The starting design is a nanobody set against a CRAL-TRIO domain-containing protein from Pentapetalae. Its structures are generated by a model, and every effect on binding is a prediction from those structures rather than a measurement.

Target sequence: MSTQISEIEQEQLLEKLEIFKIHGRDKSGRKILRIIGKFFPARFLSLDVLKKYLEEKIFPRLGRKPFSILYVHTGVQRSENFPGISALRAIYDAIPVNVRDNLQEVYFLHPGLQSRLFLATCGRFLFSGGLYGKLRYISRVDYLWEHVRRNEIEMPEFVYDHDDDLEYRPMMDYGQESDHAGAAVDSPVSSFSMRCIS

Starting nanobody: EVQLVESGGGLVQTGGSLRLSCTASGSISSFLLIGWYRQVPGTQYELVAGIFLGGALVYEDSVKGRFTISRDNAKNTLYLQMNSLKPEDTGMYYCAGNSRSRAGTSWGQGTQVTVSS

Here is the predicted structure of the unmutated complex.
């Protein structure tokens, strides 16, 4: 309550942050919806405002043709960027069936161990429509270019910096030490496993 | 990496005012959220006031109406005007920001605010 911003301010924030951006194409020529998890200020956005923003500004621009998602997980902190299991389910369930049917691939860039375990355990039960079968985990940006047209996607500098760090410390770049320490109490696997039953 | 340096803390009597400043080594307008935090005993840092990219402001309830956050983009400086100070406002205040271009959160070293009865 005390940290809430107005609905109008939340809408303006969503536009300015560029969390959701349609640009670029995959190798099959499908439009890419780029989603940057680090930019998502989960504690300050209401679910209703987010749903309306997606319905009014994002989904219509995808058209009626197949599209793909590029989800950038680089630098995501659970305490800042994760809206909770209930909110994720509600967001997914609010996506119109025709939009969900047009989704072909989800390229999940820089997954951490926690996000892999969450999707392997809870994700199949939380998301209908075969979303789990559309996921492709991409551990490095260089591997992304096998699927997405190089130079058509803008990526923040920290995404490439993450790849540079991976050359010398691969296990650290799955979020094991810094993200895990900050999310040890709230790790996706431990918290989500308990909540998936409810 | 953007460096953040706080100043303006000090000792002040109840009802007094202080103005905190935070100077950044790079552009302050590019942060997703930049603001002032104070440490709550037994927990992590608590956001006192912040500015989102695009200008939206947030305040903790206990300081709303008494504190005003602002920034000067030309000077890469964030300010916190603290009026009507109370003893419970005493603490270490940190400037911190989450950058669009860098992973993680940038933190200053803190500036002490002490409000005497």
């Amino acid at each position: 309550m005390s940290t809430q911003i107005s609905e109008i301010e939340q809408e303006q924030l969503l536009e300015k942050l560029e969390i959701f951006k349609i640009h670029g194409r995959d190798k099959s020529g499908r439009k890419i919806l780029r989603i940057i998890g680090k930019f998502f200020p989960a504690r300050f956005l209401s679910l209703d405002v987010l749903k309306k923003y997606l319905e009014e500004k994002i989904f219509p621009r995808l058209g009626r043709k197949p599209f793909s998602i590029l989800y950038v997980h680089t630098g995501v902190q659970r305490s800042e960027n994760f809206p909770g299991i209930s909110a994720l389910r509600a967001i997914y369930d609010a996506i119109p069936v025709n939009v969900r049917d047009n989704l072909q691939e989800v390229y999940f860039l820089h997954p951490g161990l926690q996000s892999r375990l969450f999707l392997a355990t809870c994700g199949r039960f939380l998301f209908s429509g075969g979303l789990y079968g559309k996921l492709r985990y991409i551990s490095r940006v260089d591997y992304l270019w096998e699927h997405v047209r190089r130079n058509e996607i803008e990526m923040p500098e920290f995404v490439y910096d993450h790849d540079d760090d991976l050359e010398y410390r691969p296990m650290m770049d799955y979020g094991q030490e810094s993200d895990h320490a900050g999310a040890a109490v709230d790790s996706p696997v431990s918290s989500f496993s308990m909540r998936c039953i409810s | 990496e953007v460096q953040l340096v706080e100043s303006g803390g000090g000792l002040v009597q109840t009802g007094g005012s202080l103005r905190l400043s935070c100077t950044a080594s790079g552009s302050i307008s590019s942060f997703l959220l930049i603001g002032w935090y104070r440490q709550v005993p037994g927990t992590q840092y608590e956001l006192v006031a912040g500015i989102f990219l695009g200008g939206a402001l947030v305040y903790e309830d206990s300081v709303k109406g008494r504190f005003t956050i602002s920034r000067d983009n030309a000077k890469n400086t964030l300010y916190l005007q603290m009026n009507s100070l109370k003893p419970e406002d005493t603490g270490m205040y940190y400037c911190a920001g989450n950058s669009r271009s860098r992973a993680g959160t940038s933190w200053g070293q803190g500036t002490q605010v002490t409000v005497s009865s």

Numbering runs sequentially along each chain, without an antibody scheme. The binder's L32, L33, L47, F52, L53 and V58 cover a largely hydrophobic surface formed by target I5, L13, L17, F39, P41 and F44. CDR3 makes more polar contacts: N98, S99 and R102 hydrogen-bond to target K38, while R100 and R102 form salt bridges with target E18 and D161, respectively. Each round alters the parent sequence, the best design so far.

## Round 1: positions 52 and 98

F52→R + N98→D renders the binder much less potent in the prediction, with no reliable placement on the target. F52 in CDR2 lies against target L13, P41 and F44, a greasy setting that probably accommodates arginine's charge poorly. Aspartate might have paired with target K38, but any benefit is hidden.

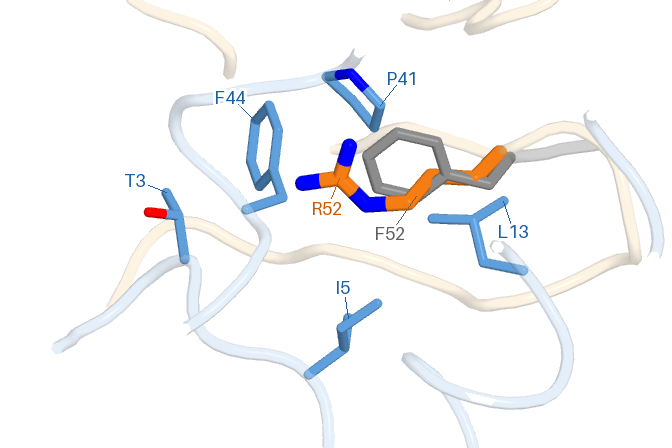
F52→R overlaid on the parent's pose near target L13, P41 and F44, with the old side chain gray, the new one orange and target residues blue. Dashes in these pictures mark polar contacts in a single prediction; the description keeps to bonds found in a majority of the models.

## Round 2: positions 53 and 56

For L53→Q + A56→K, predicted binding is far lower, and the pose is uncertain. L53 rests on target K16 and L17, and A56 on target E9. Polar replacements may weaken this packing, even though lysine could in principle pair with the glutamate.

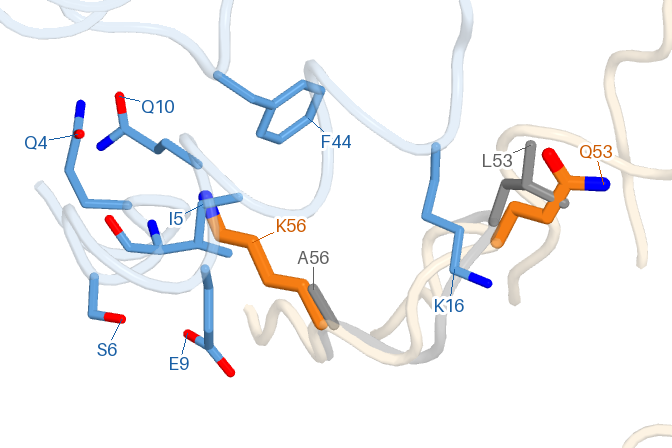
L53→Q + A56→K overlaid on the parent's pose near target E9 and K16.

## Round 3: positions 58 and 101

Relative to the parent sequence, V58→F + S101→H makes the modelled interaction weaker. Valine reaches target I5 and F44, whereas phenylalanine keeps only F44. The neighboring binder F52 trades target P41 for I5, suggesting that the added bulk displaces it. H101 also lacks serine's backbone hydrogen bond to target F158.

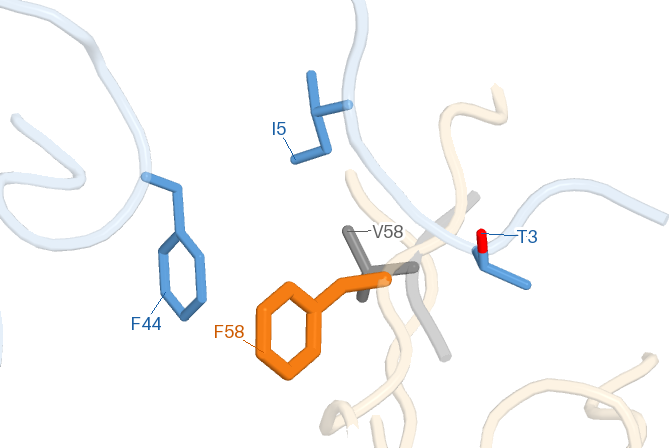
V58→F beside target T3, I5 and F44.

## Round 4: positions 59, 99 and 102

Y59→I + S99→T + R102→L is predicted to render the binder far less potent, and yields no dependable pose. Y59 is peripheral, but the backbones of S99 and R102 hydrogen-bond to target K38. Branching at 99 might disturb that arrangement, and leucine cannot keep arginine's salt bridge to target D161.

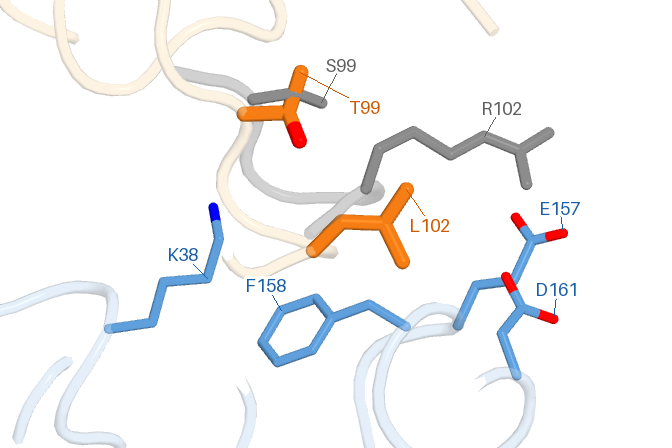
S99→T + R102→L overlaid on the parent's pose near target K38, F158 and D161.

## Round 5: positions 32 and 100

For L32→W + R100→I, computed binding is much lower, with no trustworthy pose. L32 in CDR1 fits against target L17 and F39, where tryptophan may be too large. R100 also contacts F39 and makes polar bonds to target E18 and the L17 backbone, which isoleucine's side chain cannot reproduce.

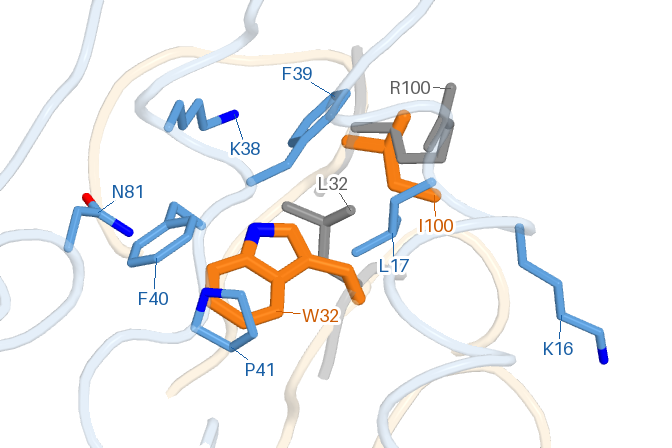
L32→W + R100→I near target L17, F39 and P41.

## Round 6: positions 59, 98 and 99

Compared with the parent sequence, Y59→S + N98→S + S99→R weakens the predicted interaction. Position 59 only grazes target S2 and T3 with either side chain. Positions 98 and 99 both lose their hydrogen bonds to target K38, the likelier cause. Serine may be too short, and arginine brings positive charge toward a lysine.

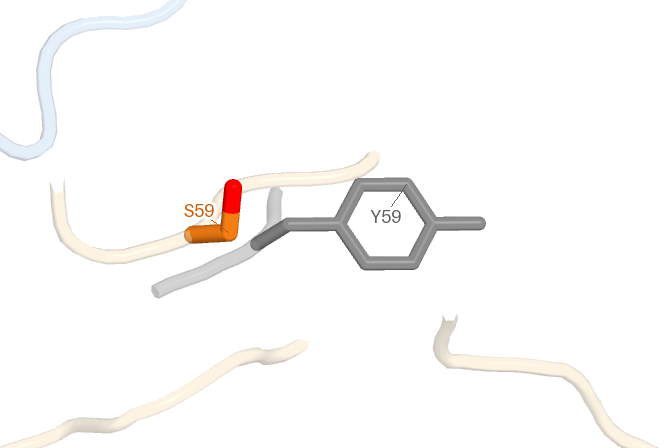
Y59→S, with no target residue close enough to be drawn.

## Round 7: positions 53 and 101

L53→F + S101→N renders the binder less potent in the model. Phenylalanine keeps leucine's contact with target L17 but not K16, and N101 loses the backbone bond to target F158. Binder R100 also lets go of target E18 and the L17 backbone, so the disturbance seems to spread.

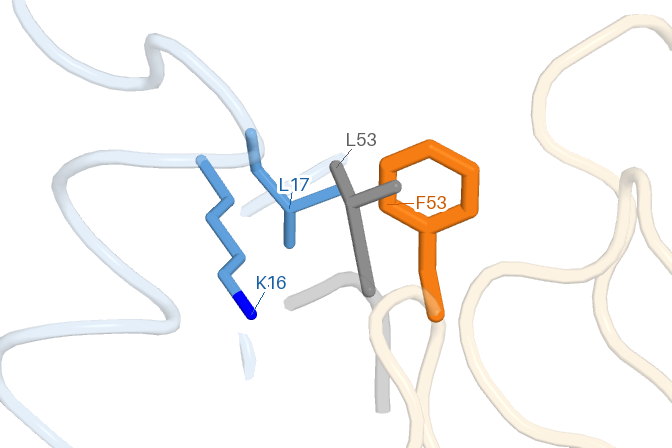
L53→F beside target K16 and L17.

## Round 8: positions 52 and 101

For F52→Y + S101→Y, expected binding is far lower, and the model cannot settle on a pose. Tyrosine at 52 would add a hydroxyl among target L13, P41 and F44, possibly without a partner. A large ring at 101 could separately disrupt the approach to target F158.

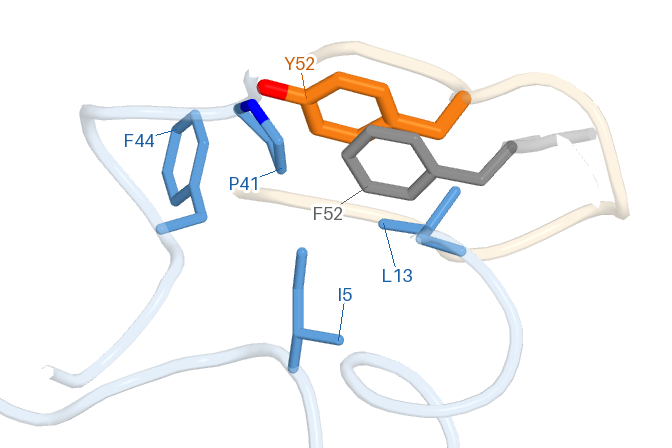
F52→Y near target I5, L13, P41 and F44.

## Round 9: positions 101 and 103

Relative to the parent sequence, S101→T + A103→E makes the predicted interaction stronger. Alanine scarcely reaches the target, but glutamate lies along target G75, F158 and H162, hydrogen-bonds to H162, and bonds through its backbone to target K38. These gains apparently outweigh the nearby like charge of target D165 and two losses: the backbone bond at 101 and binder R100's salt bridge. Both substitutions enter the parent sequence.

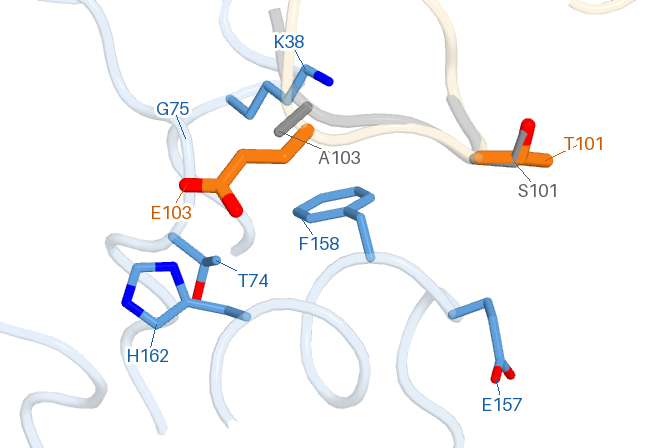
S101→T + A103→E among target K38, G75, F158 and H162.

## Round 10: positions 57, 58 and 105

L57→M + V58→T + T105→W renders the binder much less potent by prediction, leaving its placement unresolved. L57 and T105 only skim target I5 and Q77, respectively. Threonine at 58 would put a hydroxyl by target F44, and tryptophan adds considerable bulk, but the contacts cannot identify the cause.

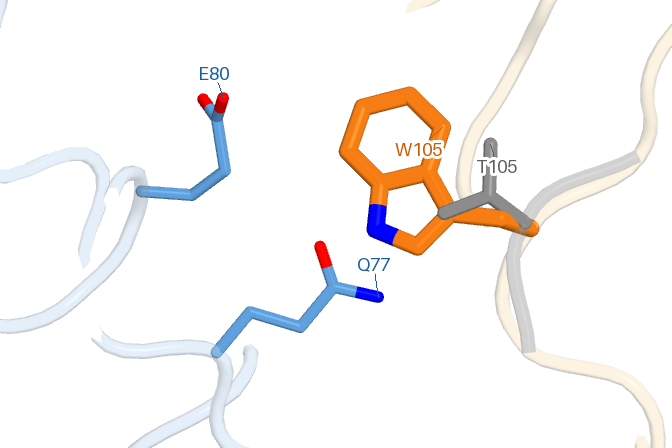
T105→W overlaid on the parent's pose near target Q77 and E80.

## Round 11: positions 98 and 102

For N98→Q + R102→Y, modelled binding is lower. N98 sits loosely by target K38 in this parent, and the longer glutamine hydrogen-bonds to target E80. Y102 retains the backbone bond to K38, and binder T101 gains one to target F158. These contacts do not explain the decline.

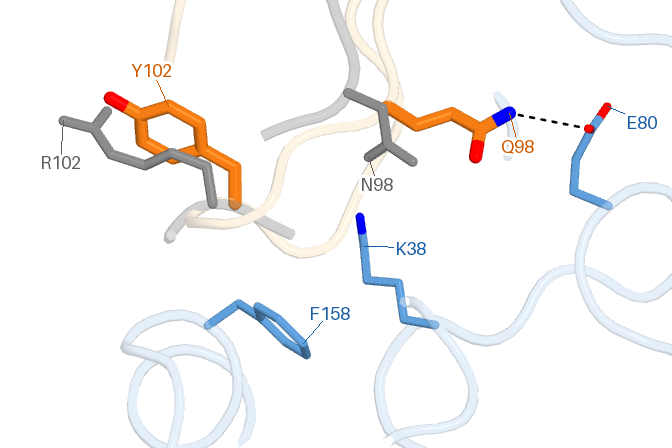
N98→Q + R102→Y near target K38, E80 and F158.

## Round 12: positions 52, 101 and 103

Against the parent sequence, F52→L + T101→R + E103→V makes the computed interaction weaker. Leucine keeps target F44 but exchanges L13 and P41 for I5, while position 101 stays marginal. Valine still meets target G75 and F158 but loses the hydrogen bonds to H162 and K38. That loss plausibly matters, despite binder R102 regaining its salt bridge to target D161.

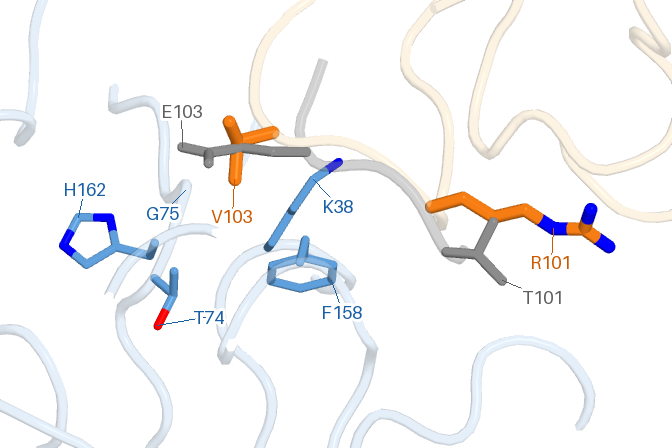
T101→R + E103→V near target K38, G75, F158 and H162.

## Round 13: positions 53 and 56

L53→Y + A56→I is predicted to render the binder more potent. Alanine touches only target E9, while isoleucine extends along the helix to Q12 and L13. Binder G54 gains a backbone bond to target K16, and binder V58 reaches target I5, although E103 loosens somewhat. Tyrosine merely brushes target K16 and L17, so isoleucine's broader coverage is the likelier benefit. Both substitutions are carried forward.

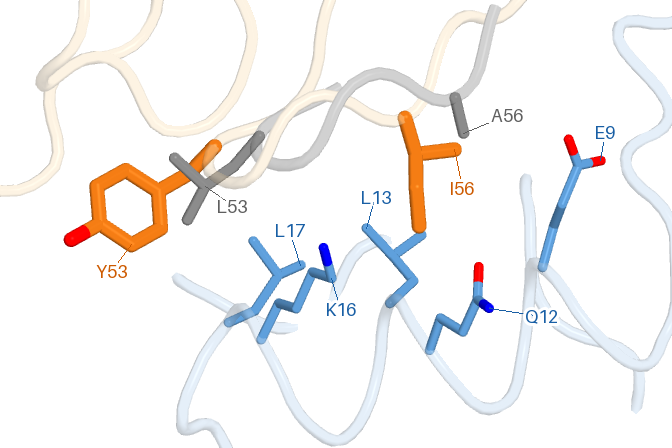
L53→Y + A56→I along target E9, Q12, L13, K16 and L17.

## Round 14: positions 57 and 100

For L57→F + R100→V, predicted binding is much lower. Position 57 remains barely in contact with target I5. Valine keeps target F39 but gives up arginine's bonds to E18 and the L17 backbone, apparently without reaching far enough to compensate. Binder I56 also loses target Q12, while binder T105 gains a hydrogen bond to target Q77.

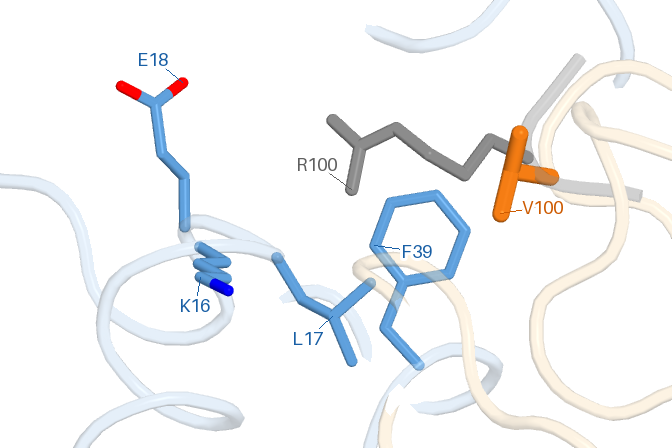
R100→V near target L17, E18 and F39.

## Round 15: positions 52, 100 and 102

Relative to the parent sequence, F52→L + R100→L + R102→Y makes the modelled interaction stronger, and all three are kept. L100 replaces arginine's polar bonds with nonpolar contact on target L17 while retaining F39. Its shape may fit better than β-branched valine or isoleucine. L52 trades target P41 for I5, and binder L32 takes up P41. Y102 makes little contact, and binder G54 loses its bond to target K16. F52→L and R102→Y each appeared in a losing combination, which points to L100 or a joint effect without isolating either.

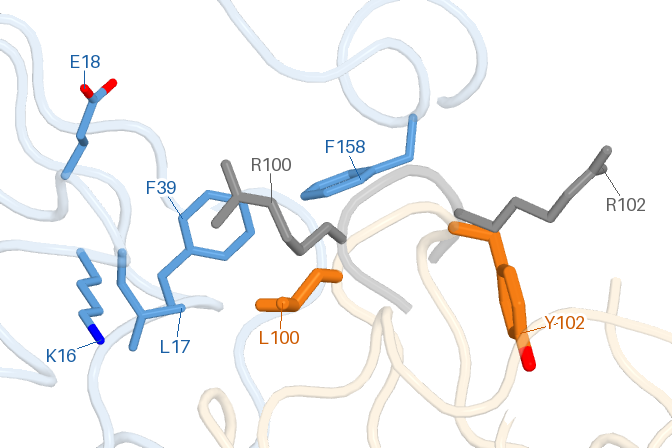
R100→L + R102→Y near target L17, E18, F39 and F158.

## What the target asks of a binder

The best design comes from round 15. It is predicted to bind far more strongly than the start, with a confidently modelled interface.

Final nanobody: EVQLVESGGGLVQTGGSLRLSCTASGSISSFLLIGWYRQVPGTQYELVAGILYGGILVYEDSVKGRFTISRDNAKNTLYLQMNSLKPEDTGMYYCAGNSLTYEGTSWGQGTQVTVSS

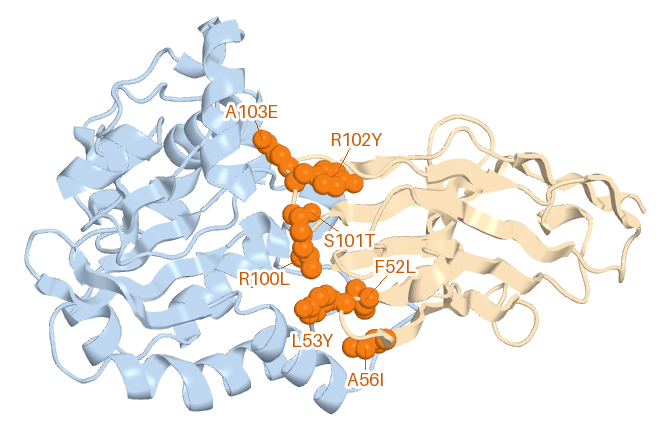
The final complex, with the target pale blue, the binder pale orange and side chains that differ from the start as orange spheres.

The predictions favor continuous hydrophobic cover over target I5, L13, L17, F39, P41 and F44. Moderately sized aliphatic side chains supply it at binder L32, L33, L52, I56, V58 and L100, with Y53 resting against target K16 and L17. They also favor a polar CDR3 anchor: N98 and the backbones of S99 and E103 hydrogen-bond to target K38, while E103 bonds to target H162 and lies against F158. At the edge, framework D61 hydrogen-bonds to target S2. The starting salt bridges appear dispensable.

The predictions disfavor combinations that put polar groups at 52 or 58, large rings at 32 or 58, or β-branched residues at 100, as well as those that strip hydrogen bonds from target K38 and H162. Every substitution came with others, so these preferences remain inferences.